Student: How does an antibody grip a site where polar and charged helix residues border a loop of small, partly hydrophobic ones? The target is a glutathione binding-like protein from Chamaesiphon.

Target sequence: KLGDDGTLQDGYDLDRWMAFLTGDVHPAFCPFFMTARYSTDSSELTKQSIKEASYKLIDRVYQHLDRHLEGKDYVVGNRRTIADAYAFAMIRWGNSLPTGLVNYPNLDRFYHHWREDEGVKRAMEQQQIH

Starting Fv, each chain numbered sequentially: VH: QVQLQESGPGLVAPSQSLSITCTVSGFSSEQDVDNWVRQPPGKGLEWLGMIGSKGNTYYNSALKSRLSISKDNSKSQVFLKMNSLHTDDTARYYCARLARPNRNYWGQGTTLTVSS VL: DIVLTQSPASLSASVGETVTITCRASGNIDYSLAWYQQKQGKSPQLLVYYTSKLADGVPSRFSGSGSGTQYSLKINSLQPDDFGSYYCQHFFITSTTFGGGTKLEIK

Computed backbone of the complex, before any changes:
Amino acid sequence: KLGDDGTLQDGYDLDRWMAFLTGDVHPAFCPFFMTARYSTDSSELTKQSIKEASYKLIDRVYQHLDRHLEGKDYVVGNRRTIADAYAFAMIRWGNSLPTGLVNYPNLDRFYHHWREDEGVKRAMEQQQIH
Amino acid sequence: QVQLQESGPGLVAPSQSLSITCTVSGFSSEQDVDNWVRQPPGKGLEWLGMIGSKGNTYYNSALKSRLSISKDNSKSQVFLKMNSLHTDDTARYYCARLARPNRNYWGQGTTLTVSS
Amino acid sequence: DIVLTQSPASLSASVGETVTITCRASGNIDYSLAWYQQKQGKSPQLLVYYTSKLADGVPSRFSGSGSGTQYSLKINSLQPDDFGSYYCQHFFITSTTFGGGTKLEIK
């Protein structure tokens, strides 16, 4: 049930943060990367407008995640979960923003913490080797 | 540790063009954002533009038509070009590298005087 | 575009006093505000980033605060080395802007 089971609370927190990452953060980047999908007009002016709107969407979800990670090395609890790997990937996308992670100091710290993780390094090498 | 040093012509006549070079030494990464900022004598700081590690540029909208920022990663240099100079462009010109939210490095600046 | 309005434009204070400098943004900037110190004839130096986080080596007598459109830099117990100009800066994804500056002079 609720309240008395730390494992149960961690499970709810994991589900909530995975839903946020997959349902809010990931989709916020779609207009940024796949701009043509979001307009029937292919002009450069329209593409600029869509990218500018995407910055606002990304900023909203990044501010939420940044506030959550204040003083934390993990998304959920005090141990590694799949949420950390997914958050790392979503935060890495932020390096493609014109100013990177400059407005998200906790995301920047989290990114630099996890990029030194041996599991993350191995995953990155496998993707490049393919 | 990152160090930046600007170099430019010092004195230029009105209507001519300015070229300033910023030479950067020390650590660099894909997160670096290089900025150009100027400061007229006795006045405040005015942002001119920036260039990211991937070469994307963004400019102060009031000056955009006269500005060009570029970089040469093999030489660790960032360039500012400004056309159609006016006496109002007299200022100290700085380059600055924002490497991380808590790491913002500035050069000492170089003075440009625009006079007839 | 965001405009930053600093106040006061200049201020005189004595060593040991506490002063507060303000920066008002024309729209919500969500804590994305930095403070710089510039001593006469020198380059600006980062003091505070993201509203309240001190840059490395900055004494704890400096503190930043604020939210939304209203931000402040507080300097407790002024030291002789603190006199100079102070600038706020907002840095957003495709642009940045500076406040007009505040000159802090010894009384």

Tutor: It has to cover nonpolar patches while finding partners for the polar groups it buries. All structures and outcomes here come from computer prediction, and real binding may differ.

Student: What do heavy-chain N56D and Y58F do, in CDR-H2?

Tutor: Predicted affinity increases, and this variant becomes the working design. F58 keeps tyrosine's contact with target P98, suggesting the hydroxyl is dispensable, and D56 now meets that proline too. Neither replacement can take sole credit.

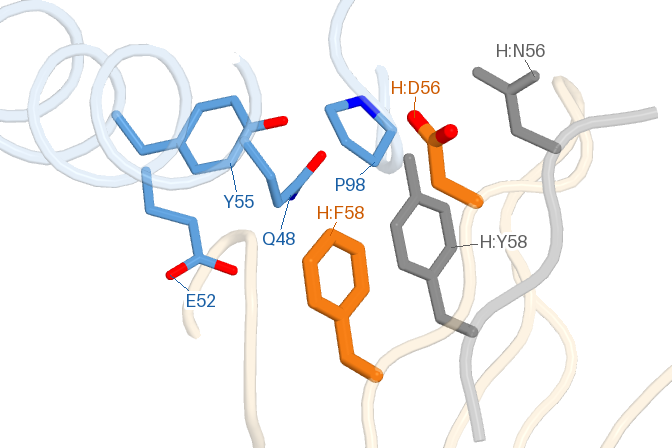
Heavy-chain N56D and Y58F near target Y55 and P98, with old side chains gray, new ones orange and target residues blue. These views use one predicted model apiece and draw its polar contacts as dashes; only those that persist from model to model count as bonds in the text.

Student: And heavy-chain D56R with light-chain D30I and Y50F?

Tutor: That is predicted to bind far worse, with no reliable placement on the target. The light-chain replacements remove groups that formed a salt bridge to target R67 and hydrogen bonds to Q63 and D66, but the cause remains uncertain.

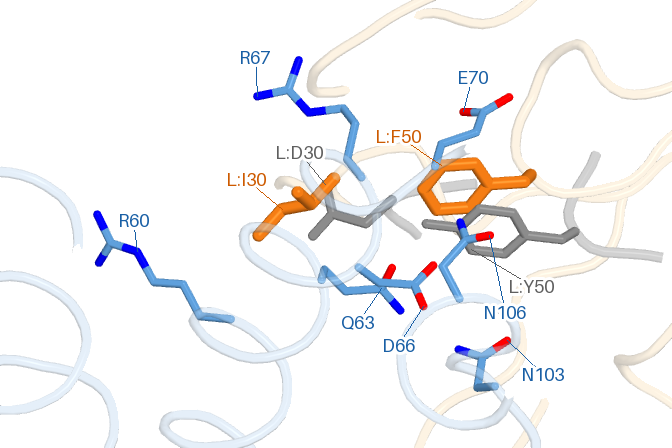
Light-chain D30I and Y50F with target Q63, D66 and R67.

Student: What about heavy-chain P101I, in CDR-H3?

Tutor: Predicted affinity decreases sharply. Proline rests against target V102, P105 and D108, whereas isoleucine finds no lasting partner. Nearby contacts disappear too, so the rigid ring may help shape the loop.

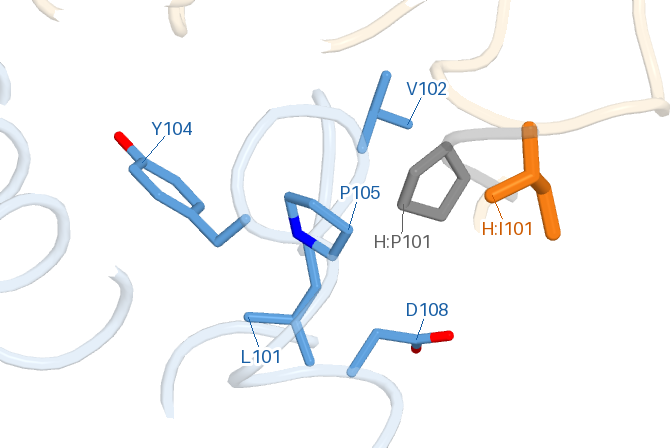
Heavy-chain P101I with target V102, P105 and D108.

Student: Heavy-chain V33F in CDR-H1, plus light-chain F91Y in CDR-L3?

Tutor: They are predicted to destabilize the complex greatly. The antibody shifts, and F33 meets target P98 instead of T99 and V102. Light-chain Y91 keeps its neighbours but loses a backbone hydrogen bond to target N103. The added bulk may fit poorly.

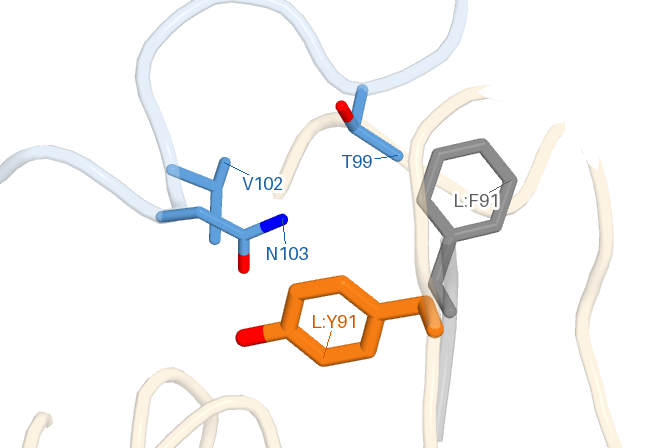
Light-chain F91Y with target T99, V102 and N103, the old binder overlaid on the new pose.

Student: How about heavy-chain A99N and light-chain Y31D?

Tutor: The variant is predicted to bind more weakly. Heavy-chain position 99 only grazes target V102 either way. In CDR-L1, aspartate loses tyrosine's contact with target R67 despite its complementary charge, and light-chain D30 loses its salt bridge there.

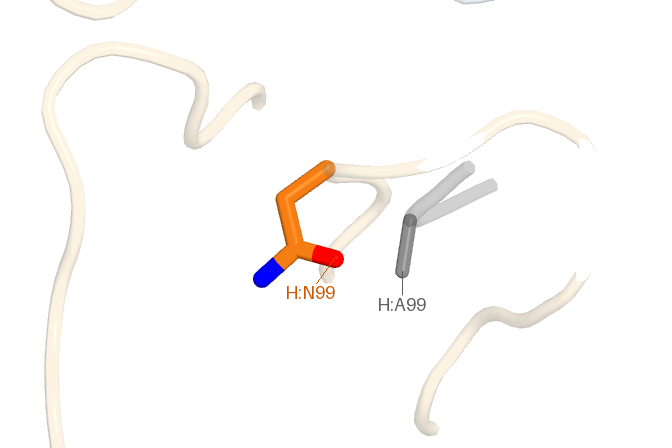
Heavy-chain A99N, with no target residue near enough to draw.

Student: And light-chain D30Q, Y50D and F91Y together?

Tutor: Predicted affinity decreases. In CDR-L2, aspartate replaces hydrogen bonds to target Q63 and D66 with a probably repulsive charge beside D66. Q30 trades the salt bridge with target R67 for contact with R60, and Y91 retains only target N103.

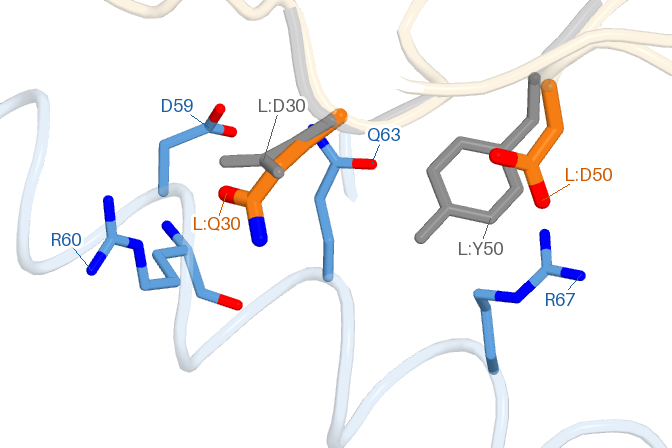
Light-chain D30Q and Y50D with target D59, R60, Q63 and R67, the old binder overlaid on the new pose.

Student: What if heavy-chain P101I comes with light-chain F91K?

Tutor: The pair is predicted to bind worse. I101 retains only target P105, and K91 only N103, so both leave hydrophobic V102. The contacts don't explain why the drop is smaller than with P101I alone.

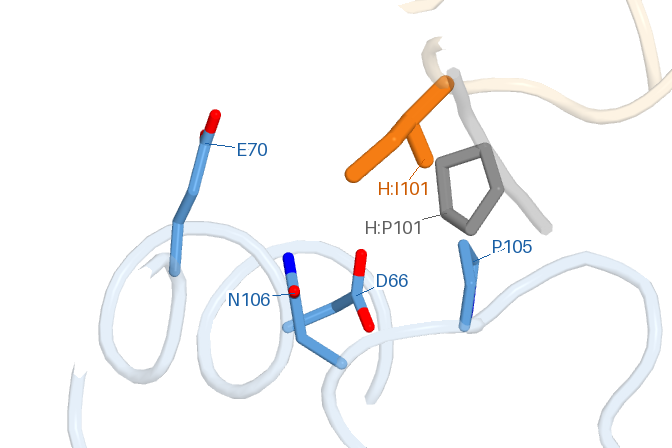
Heavy-chain P101I with target P105 and N106, the old binder overlaid on the new pose.

Student: And heavy-chain Q31N with P101I?

Tutor: This is predicted to bind much more weakly. In CDR-H1, the shorter amide loses glutamine's hydrogen bond to target N95, while I101 again holds only P105. Heavy-chain R100 finds new partners, apparently without compensating.

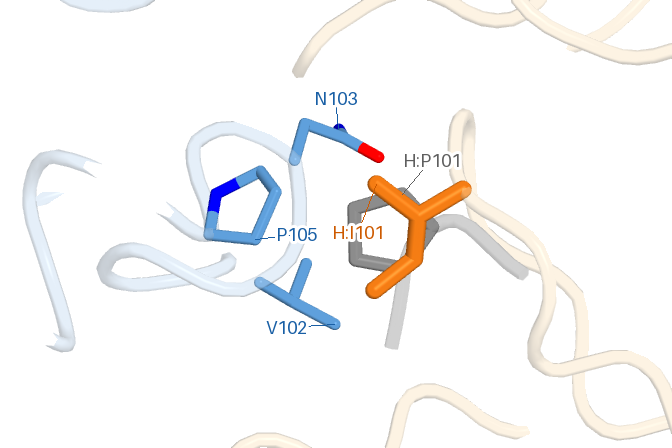
Heavy-chain P101I with target V102, N103 and P105, the old binder overlaid on the new pose.

Student: What does light-chain T96Y do, in CDR-L3?

Tutor: It is predicted to stabilize the complex, and joins the working design. Threonine has no consistent contact, while tyrosine lies against target T99 and hydrogen-bonds to N103. A long ring with a polar tip seems to suit this mixed surface.

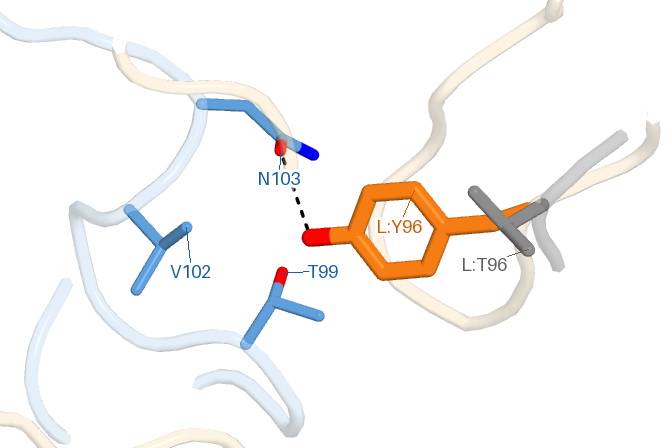
Light-chain T96Y with target T99, V102 and N103.

Student: How do heavy-chain Q31N and P101I fare on this background?

Tutor: Predicted affinity decreases steeply. N31 loses hydrogen bonds to target N95 and the L101 backbone. I101 touches target P105 where proline now has no firm contact, but heavy-chain R100 loses two bonds to the target backbone, which again may reflect loop shape.

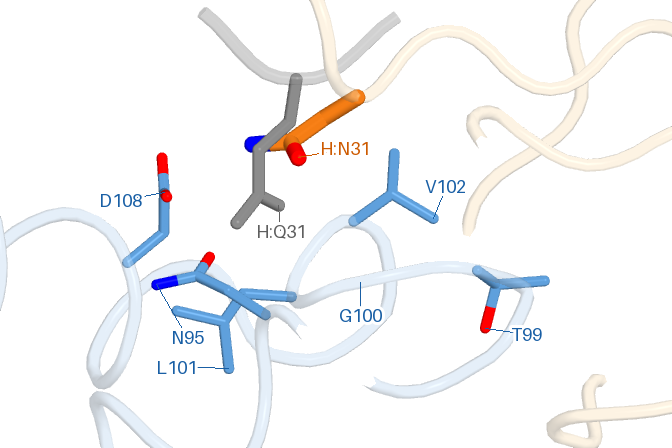
Heavy-chain Q31N with target N95, L101 and V102.

Student: Heavy-chain D56Y with light-chain K53G and F91Y?

Tutor: These are predicted to bind far more weakly. Y56 leans more fully on target P98, and Y91 stays against N103. However, glycine in CDR-L2 removes lysine's salt bridge to target E70, a plausible contributor.

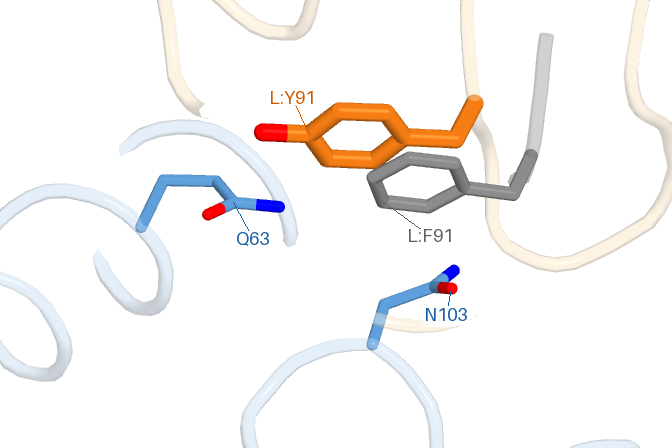
Light-chain F91Y with target Q63 and N103.

Student: What about heavy-chain D32Y and L98T with light-chain D30G?

Tutor: The variant is predicted to bind more tightly, so all three enter the working design. Y32 and T98 merely brush target V102, and G30 loses a backbone hydrogen bond to Q63. These contacts explain little, though removing two aspartates may ease repulsion from the site's acidic residues.

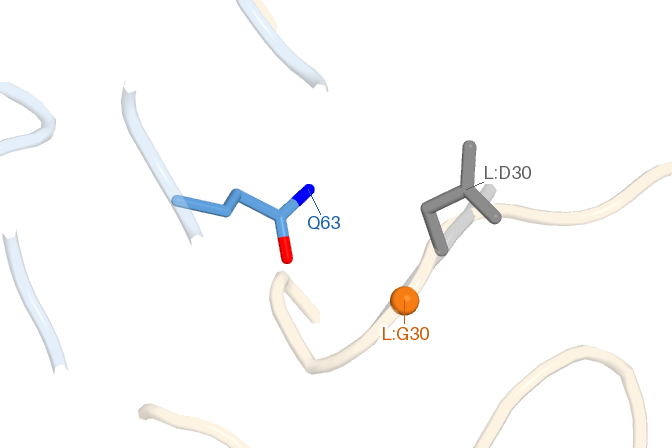
Light-chain D30G with target Q63.

Student: And light-chain Y31N with F92P?

Tutor: A large decrease in affinity is predicted. N31 still touches target R67 but loses the backbone hydrogen bond to Q63. In CDR-L3, proline keeps a backbone bond to target N103 but gives up phenylalanine's contacts with Y55, K56 and D59.

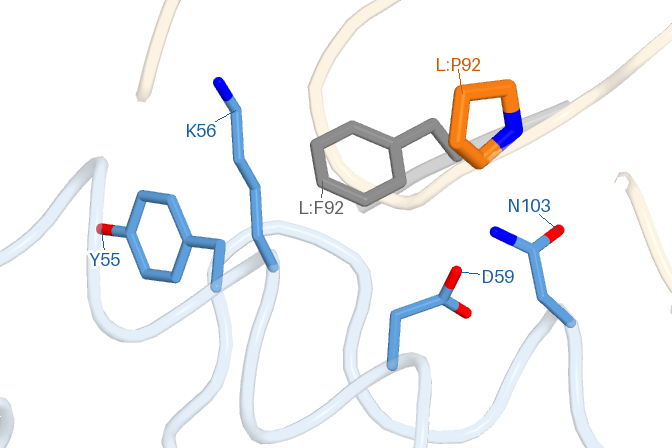
Light-chain F92P with target Y55, K56, D59 and N103.

Student: What does light-chain F92P do alone?

Tutor: It too is predicted to bind far worse, so Y31N isn't needed for a large loss. The same helix contacts vanish, presumably because proline cannot cover the surface that an aromatic ring does.

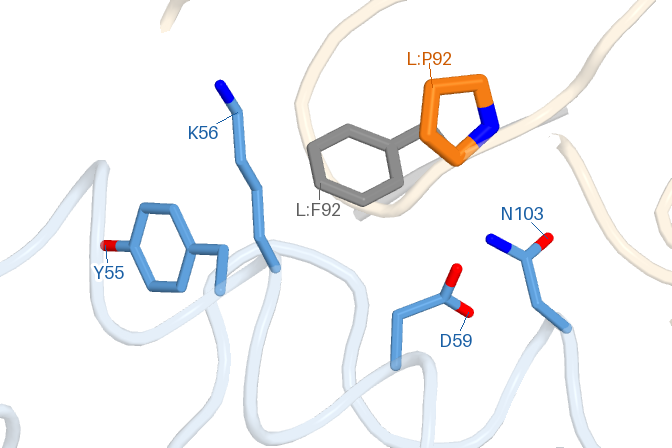
Light-chain F92P alone, with target Y55, K56, D59 and N103.

Student: And heavy-chain F58N with light-chain F92Y?

Tutor: Predicted affinity decreases. Y92 preserves phenylalanine's contacts, while the small, polar N58 leaves target Y55 and P98 and only skims E52. That points toward the lost heavy-chain ring, without isolating it.

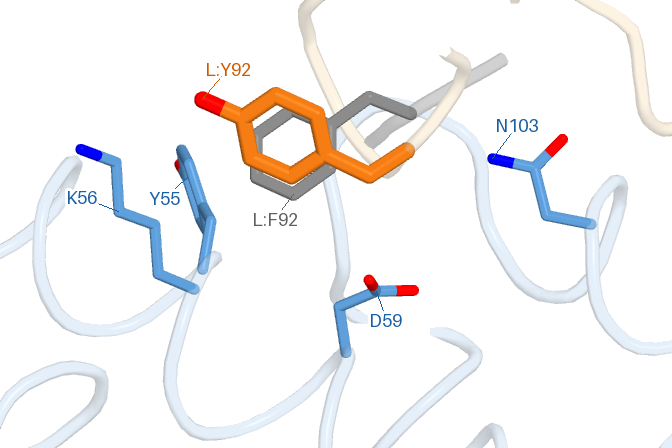
Light-chain F92Y with target Y55, K56, D59 and N103.

Student: How about heavy-chain Y32M and G52P?

Tutor: They are predicted to destabilize the complex. M32 loses a faint contact with target V102. P52 sits against target P98, but heavy-chain D56 leaves it, and heavy-chain Q31 and K54 lose bonds to the target backbone. Proline may distort CDR-H2.

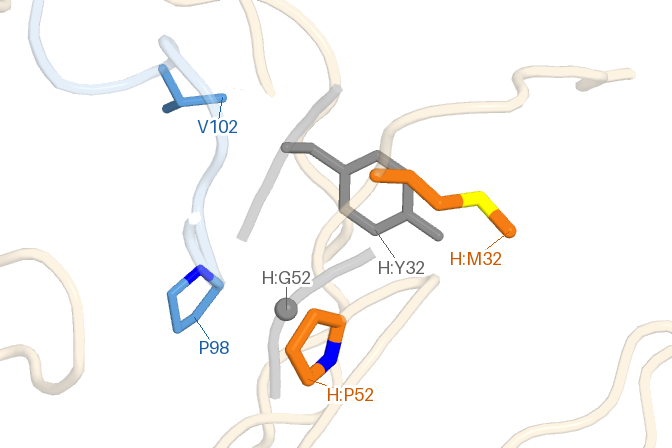
Heavy-chain Y32M and G52P with target P98 and V102.

Student: Which design comes out best, and what does this target want?

Tutor: The best carries heavy-chain D32Y, N56D, Y58F and L98T with light-chain D30G and T96Y. It has a confidently modelled interface and is predicted to bind far better than the start.

Its sequence is: VH: QVQLQESGPGLVAPSQSLSITCTVSGFSSEQYVDNWVRQPPGKGLEWLGMIGSKGDTFYNSALKSRLSISKDNSKSQVFLKMNSLHTDDTARYYCARTARPNRNYWGQGTTLTVSS VL: DIVLTQSPASLSASVGETVTITCRASGNIGYSLAWYQQKQGKSPQLLVYYTSKLADGVPSRFSGSGSGTQYSLKINSLQPDDFGSYYCQHFFITSYTFGGGTKLEIK

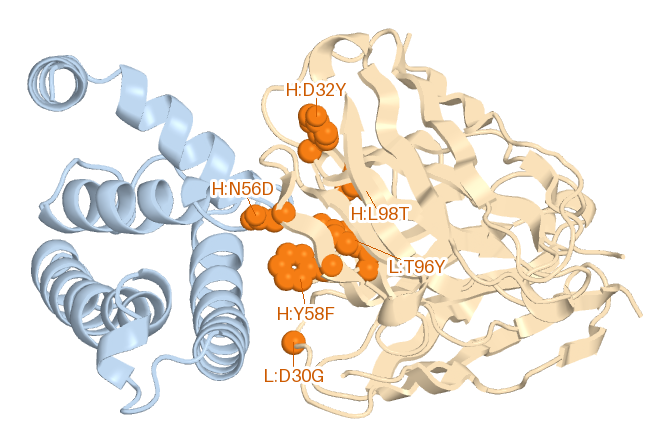
The final complex, with the target pale blue, the binder pale orange and replaced side chains as orange spheres.

Tutor: The predictions favor aromatic rings at heavy-chain 58 and light-chain 92 around target Y55, with light-chain I93 bridging that helix and the loop at P98. They also favor light-chain Y96 bonding to target N103, and proline at heavy-chain 101 beside target P105. These preferences are clearest for light-chain 92 and 96 and heavy-chain 101, where single replacements test them.

Polar partners complete the modelled interface: heavy-chain Q31 for the target's L101 backbone, heavy-chain R100 for target D108, and light-chain Y50 and K53 for target D66 and E70.

The predictions disfavor proline at light-chain 92 and isoleucine at heavy-chain 101. Combined replacements argue more tentatively against bulk at heavy-chain 33, proline at heavy-chain 52, replacing light-chain F91, and an acid facing target D66.